The target was an immunity protein 45 domain-containing protein from Gammaproteobacteria. The site on it was made mostly of loops, with short stretches of strand and helix, and mixed aromatic side chains with charged ones.

Target sequence: MTTLLECSNEVFSRGTVFRVRGSYPYEEVVDFMVFETLDEDRRFGLMVTTGYKAGLPLVWLPGESNAECLGLSREWVLANWGKWIYPDCEISQVLVIEGYKPGSHVG

The starting design, a 90-residue minibinder: GEFSEREILALARREAGTVEGRLSIFERVAADLPEEARARLREIVALSEENPAQSARRFDVFAEDHRGDPRLYRLARALERAFAYFPSRQ

This is the structural model for those sequences.
């Protein structure tokens, strides 16, 4: 787990999670996960994975966000966070998780 | 008339590429809502080109404020989804 500003990733692939502090009506901590679509003009988006909106898309991102179909461009995310993603959380406070990891002993 | 989420998405696919199109969709699907709700939702729709994330956030607040009114709740969710999936091209 690292911060959006300090991470070394140039691309956030499908399954990458942005963890933010939520504002009403969200919970105190909210996760948005990168997902891939069938729409090449909106190839990637963010889905809410925690709390009361878990399982719902947050946003389908514009084509400029797409890093050659590998995921979201970090440069684009940094420049466009406030307009496109979640202005209630400043980019300095956004955490990046490379994906959810299952428990070691799933029975 | 009541519009389903699927009908609203179909309108959005054709017409939501501009804020004028989004407002036109809104006026049709919200025609018989109380004036206070209509005015608030109209402001949220109008914001969707300039600041799509803030527009989405305000749809969330509106929907939660109206959890006890299924028609307003469902409409706000449908509009939010429709305009998020078809973001403005201007």
């Amino acid at each position: 787990m690292t911060t959006l500003l300090e991470c070394s990733n140039e691309v956030f692939s499908r399954g990458t999670v942005f963890r933010v502090r939520g504002s009403y009506p969200y919970e105190e901590v909210v996760d948005f996960m990168v997902f891939e679509t069938l729409d090449e003009d909106r190839r990637f988006g963010l889905m809410v994975t925690t709390g009361y909106k878990a399982g719902l898309p947050l946003v389908w991102l514009p084509g400029e966000s797409n890093a050659e179909c590998l995921g979201l461009s970090r440069e684009w995310v940094l420049a466009n966070w406030g307009k496109w993603i979640y202005p209630d959380c400043e980019i300095s406070q956004v955490l990046v998780i490379e994906g959810y990891k299952p428990g070691s002993h799933v029975g | 008339g009541e519009f389903s989420e699927r009908e609203i998405l179909a309108l959005a696919r054709r017409e939501a590429g501009t804020v004028e199109g989004r407002l036109s969709i809104f006026e049709r699907v919200a025609a018989d809502l109380p004036e206070e709700a209509r005015a608030r939702l109209r402001e949220i729709v109008a914001l969707s080109e300039e600041n799509p994330a803030q527009s989405a956030r305000r749809f969330d607040v509106f929907a939660e404020d109206h959890r006890g009114d299924p028609r307003l709740y469902r409409l706000a969710r449908a509009l939010e989804r429709a305009f998020a999936y078809f973001p403005s091209r201007q």

All structures and binding effects described here were predicted by computation, not measured. Each design was made from the best one so far, the current lead, beginning with the starting sequence.

## Design 1: positions 51, 53 and 77

The binder changed from N to T at position 51, A to D at position 53 and R to Y at position 77, and came out far behind in the prediction. Its A53, in helix 4, had shared a backbone hydrogen bond with target K83 and nestled against W84, I85 and P87. Binder N51, in a loop, had only grazed the target, while R77 in helix 5 lay near target K53. The variant had no reliable pose. A charge in alanine's snug spot may have been costly, but no substitution was tested alone.

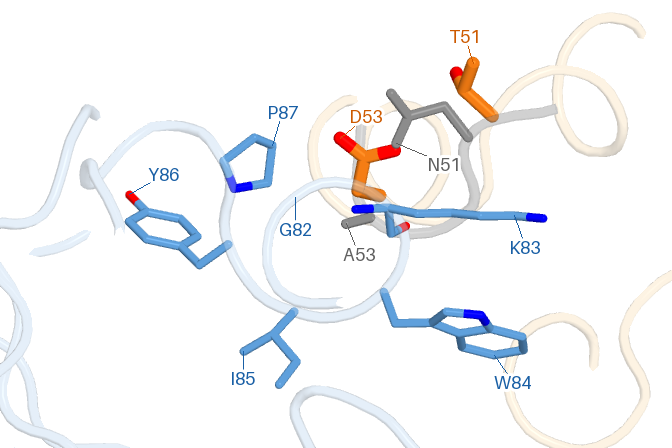
A to D at position 53 and N to T at position 51 near target K83 and W84, with old side chains gray, new ones orange and target residues blue. Dashes in these pictures mark polar contacts in a single prediction; the text follows the consensus of the predictions, so the two can differ.

## Design 2: positions 53, 64 and 87

With A to Y at position 53, E to K at position 64 and P to E at position 87, the modelled interaction got much weaker. Binder E64 in helix 4 had rested on target Y24 and P25, and the binder's loop residue P87 on target R42. The variant could not be placed with confidence, so its contacts were unknown.

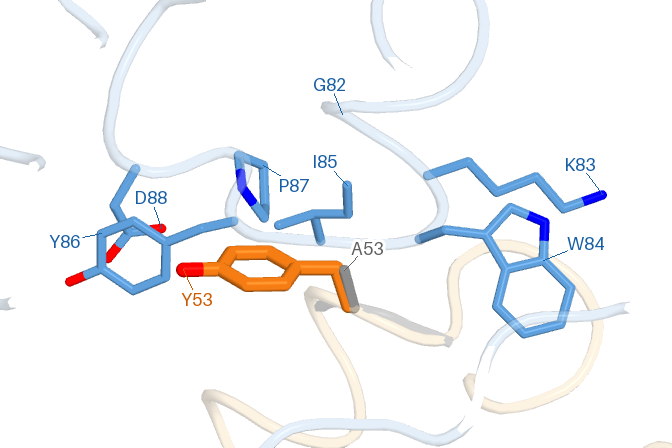
A to Y at position 53, laid onto the earlier pose, beside target K83, W84 and I85.

## Design 3: positions 60 and 77

Pairing D to I at position 60 with R to M at position 77 put this design far behind in the prediction. Binder D60, in helix 4, had touched target P25 and formed a salt bridge with target K53. Isoleucine cannot pair with a charge, a plausible cost, though the second substitution and an uncertain pose left the cause open.

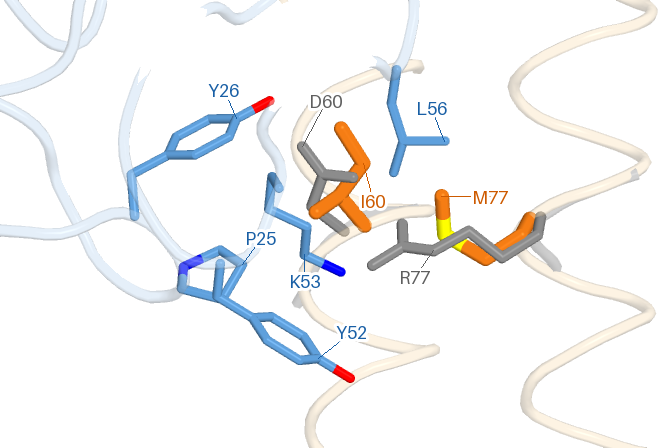
D to I at position 60 and R to M at position 77, with target P25, Y26 and K53.

## Design 4: positions 53, 57 and 85

Next came A to Y at position 53, R to E at position 57 and Y to M at position 85, and the modelled interaction weakened sharply. Binder R57, in helix 4, had hydrogen-bonded to the backbone of target Y24 and paired with target D88, which glutamate would be expected to repel. Binder Y85, in helix 5, had leaned on target W60. No dependable pose emerged to separate these effects.

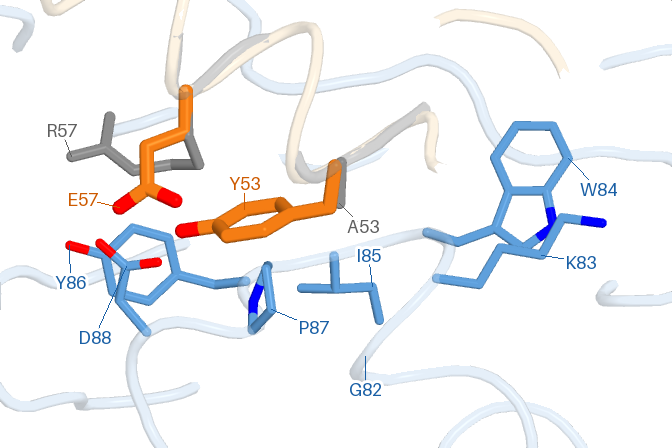
A to Y at position 53 and R to E at position 57, laid onto the earlier pose, near target W84, Y86 and D88.

## Design 5: positions 53 and 81

A design carrying A to W at position 53 and R to Y at position 81 came out far behind in the prediction. Its placement was uncertain. Binder R81, in helix 5, had made no lasting target contact, so suspicion fell on the bulky tryptophan.

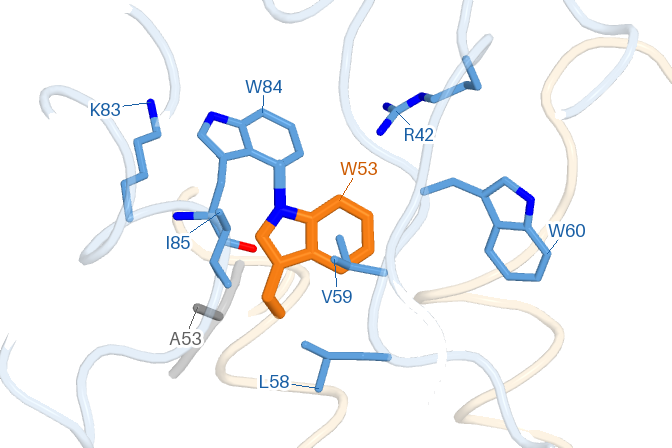
A to W at position 53, with target W60, K83 and W84.

## Design 6: positions 77, 80 and 84

Helix 5 received R to E at position 77, E to H at position 80 and A to Q at position 84, and the modelled interaction got stronger. Binder R77 had held a positive charge near target K53; E77 formed a salt bridge with it instead, while H80 gave up the bridge E80 had made. Where binder A84 had only brushed the target, Q84 hydrogen-bonded to the backbone of target L58 and lay against V59 and W60.

Both relief of repulsion and a longer reach to the strand may have helped. All three substitutions were carried forward in the current lead.

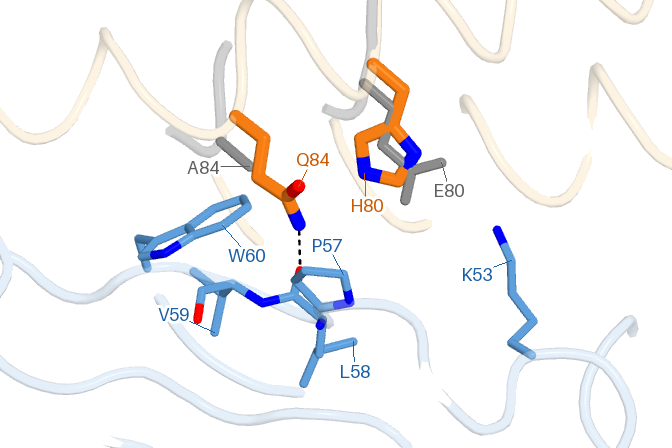
A to Q at position 84 and E to H at position 80, near target K53, L58 and W60.

## Design 7: position 53

On its own, A to I at position 53 made the modelled interaction much weaker. No trustworthy pose was found. This isolated the position: even a hydrophobic replacement was poorly tolerated, suggesting that the space against target W84, I85 and P87 was too tight for it.

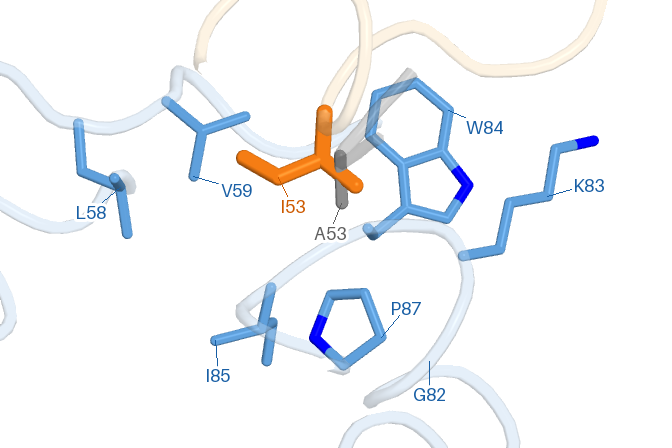
A to I at position 53 beside target K83, W84, I85 and P87.

## Design 8: positions 53 and 88

Combining A to V at position 53 with S to I at position 88 left the design far behind in the prediction. Valine still touched alanine's neighbours but lost the backbone hydrogen bond to target K83, perhaps because its branches held the chains apart. In the binder's tail loop, I88 lost serine's hydrogen bond to target R42. Either loss could have mattered.

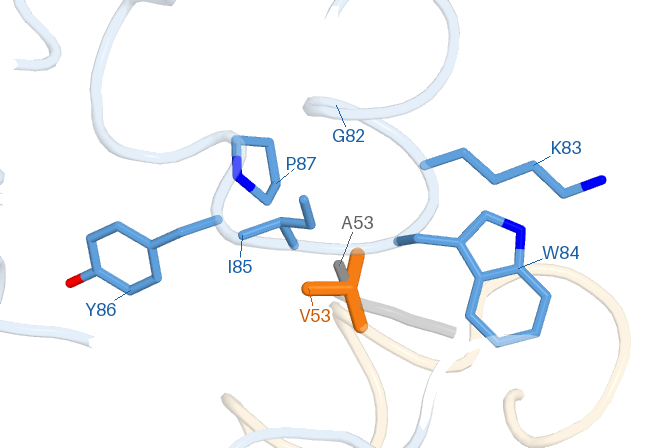
A to V at position 53, with target K83, W84, I85 and P87.

## Design 9: positions 85 and 87

After Y to K at position 85 and P to V at position 87, the design came out ahead in the prediction. In the current lead, binder Y85 had hydrogen-bonded to target D39 and touched R42 and W60; K85 kept only the W60 contact. Binder P87 had by then no steady partner, whereas V87 made a backbone hydrogen bond to target R42 and sat against target W84.

Removing proline's ring may have let the tail settle, outweighing the losses, which included binder Q84's contact with target V59. Both substitutions were kept.

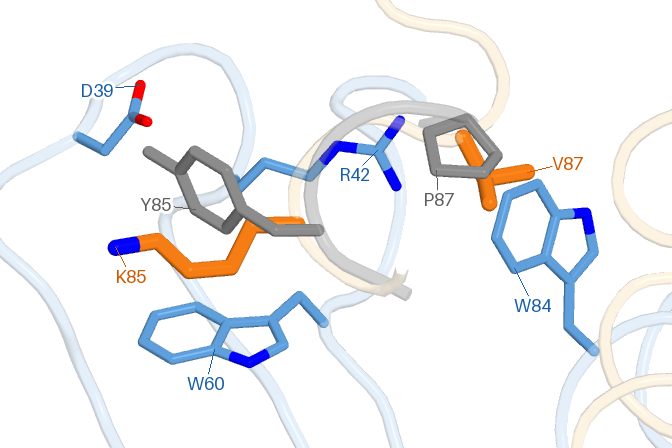
Y to K at position 85 and P to V at position 87, among target D39, R42, W60 and W84.

## Design 10: position 88

The single substitution S to G at position 88 strengthened the modelled interaction. Both residues only skimmed target R42 and W84, so the contacts did not explain the gain, though glycine's backbone freedom may have suited the loop. G88 joined the current lead.

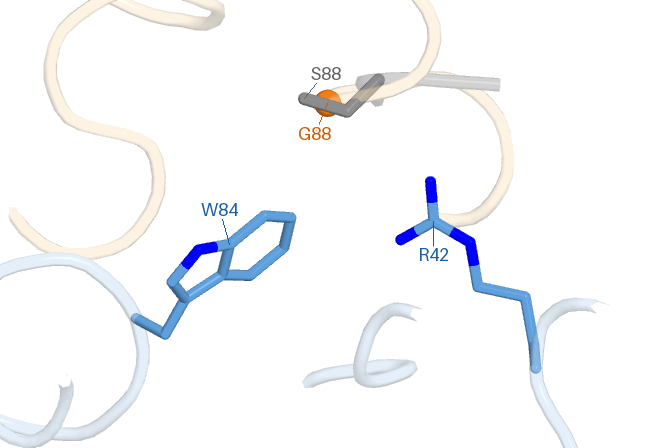
S to G at position 88 near target R42 and W84.

## Design 11: positions 50, 65 and 84

With E to K at position 50, D to V at position 65 and Q to V at position 84, the design came out behind in the prediction. Binder position 50, in helix 3, remained at the fringe of target K83. Binder V65, in helix 4, lost aspartate's hydrogen bond to target Y24. Binder V84 touched target V59 and W60 but lost glutamine's bonds to the backbone of P57 and L58. Extra packing, including binder R89 on target R42, apparently did not make up for the polar contacts.

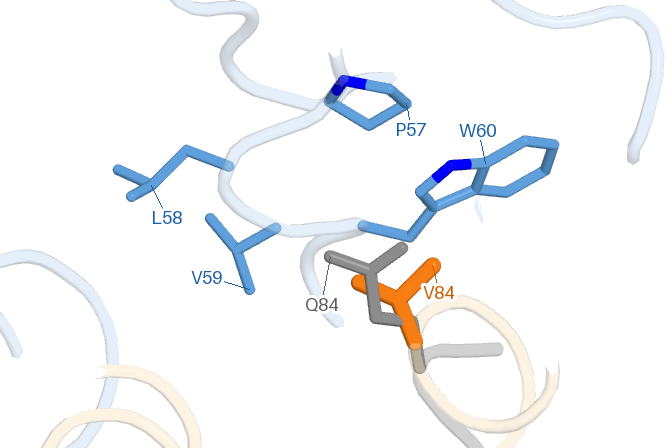
Q to V at position 84 beside target P57, L58, V59 and W60.

## Design 12: position 57

Changing R to M at position 57 left the prediction about level. The binder lost its salt bridge with target D88 and its hydrogen bond to the Y24 backbone, but methionine lay along target Y86, P87 and D88. Packing seemed to compensate here. The current lead kept R57.

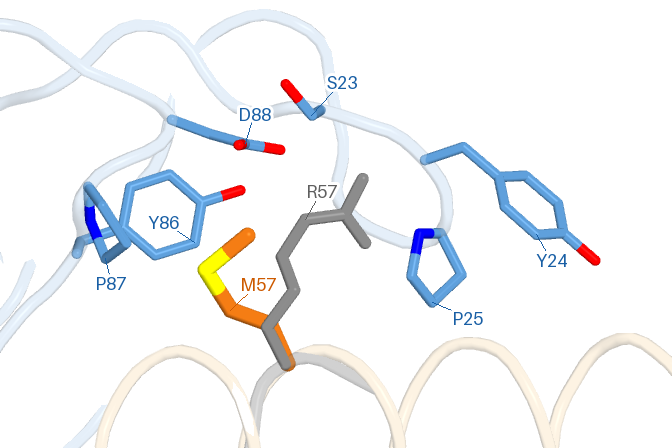
R to M at position 57, with target Y24, Y86, P87 and D88.

## Design 13: positions 50 and 53

Together, E to D at position 50 and A to L at position 53 greatly weakened the modelled interaction. Binder D50 lost only a faint contact, but L53 lost the backbone bond to target K83 and the contact with I85. Binder P52 also came away from target K83 and W84, and binder V87 from W84, as though leucine had wedged the surfaces apart.

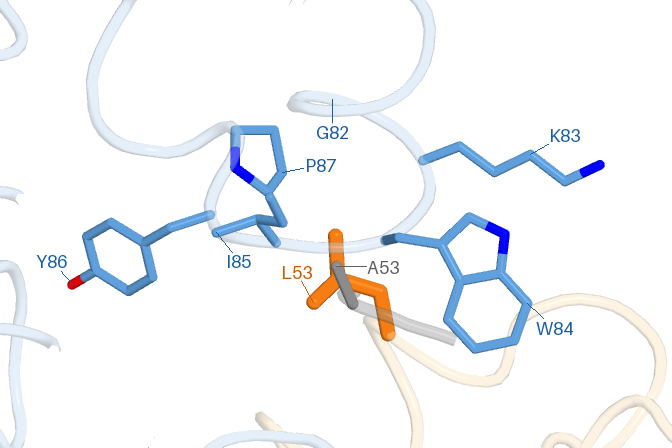
A to L at position 53 near target K83, W84, I85 and P87.

## Design 14: position 51

Swapping N to H at position 51 made little difference to the prediction. Both loop residues hardly reached target K83, so there was probably little to gain or lose. The substitution was not kept.

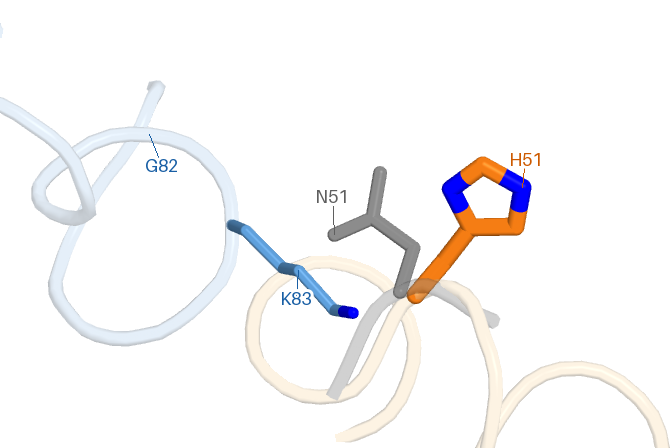
N to H at position 51 beside target G82 and K83.

## Design 15: position 9

With L to Y at position 9, the modelled interaction held about steady. This helix 1 position had no stable target contact either way. Elsewhere, binder E64 gained a contact with target Y52, and binder D60 lost a hydrogen bond to target Y26. The current lead stood.

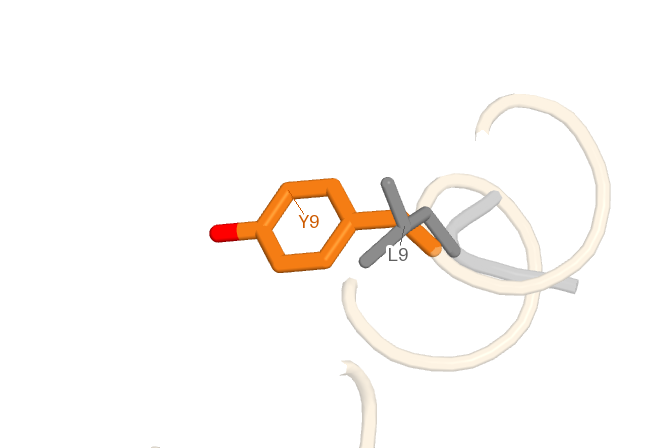
L to Y at position 9, with no target residue close enough to draw.

## Design 16: positions 10 and 89

The design with A to E at position 10 and R to Q at position 89 came out roughly even in the prediction. Position 10, in helix 1, stayed off the interface. In the tail, Q89 gave up salt bridges to target D39 and D41 but also removed a like charge near target R42, possibly an even trade. Binder D60 again lost its bond to target Y26. Neither substitution was kept.

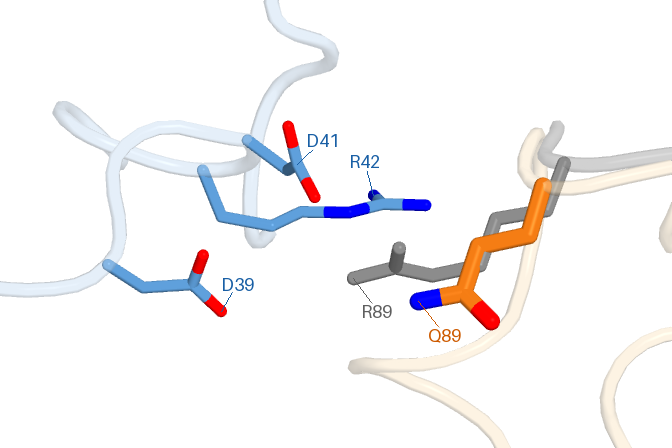
R to Q at position 89 near target D39, D41 and R42.

## What the predictions favored

Design 10 was the best overall, far ahead of the start in the prediction and with a confidently modelled interface. It carried the new residues E77, H80, Q84, K85, V87 and G88.

Final sequence: GEFSEREILALARREAGTVEGRLSIFERVAADLPEEARARLREIVALSEENPAQSARRFDVFAEDHRGDPRLYRLAEALHRAFQKFVGRQ

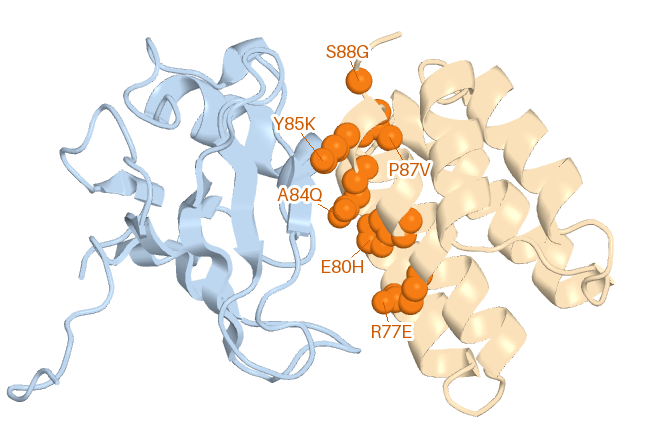
The final complex, with the target pale blue, the binder pale orange and side chains that differ from the start as orange spheres.

Above all, the predictions favored alanine at binder position 53, which together with P52 fitted closely against target K83 and W84. Further along helix 4, V61, E64 and D65 met the target loop around Y24, and position 57 accepted arginine or methionine. Target K53 appeared to suit acidic partners at binder positions 60 and 77.

In helix 5 and the tail, the favored combination had Q84 bonding to the target's backbone, K85 against target W60, V87 against target W84 and glycine at 88, although only the glycine was tested alone. The predictions argued against anything larger than alanine at position 53 and, less certainly, against replacing the polar side chains at binder positions 60, 65 and 84 with hydrophobic ones.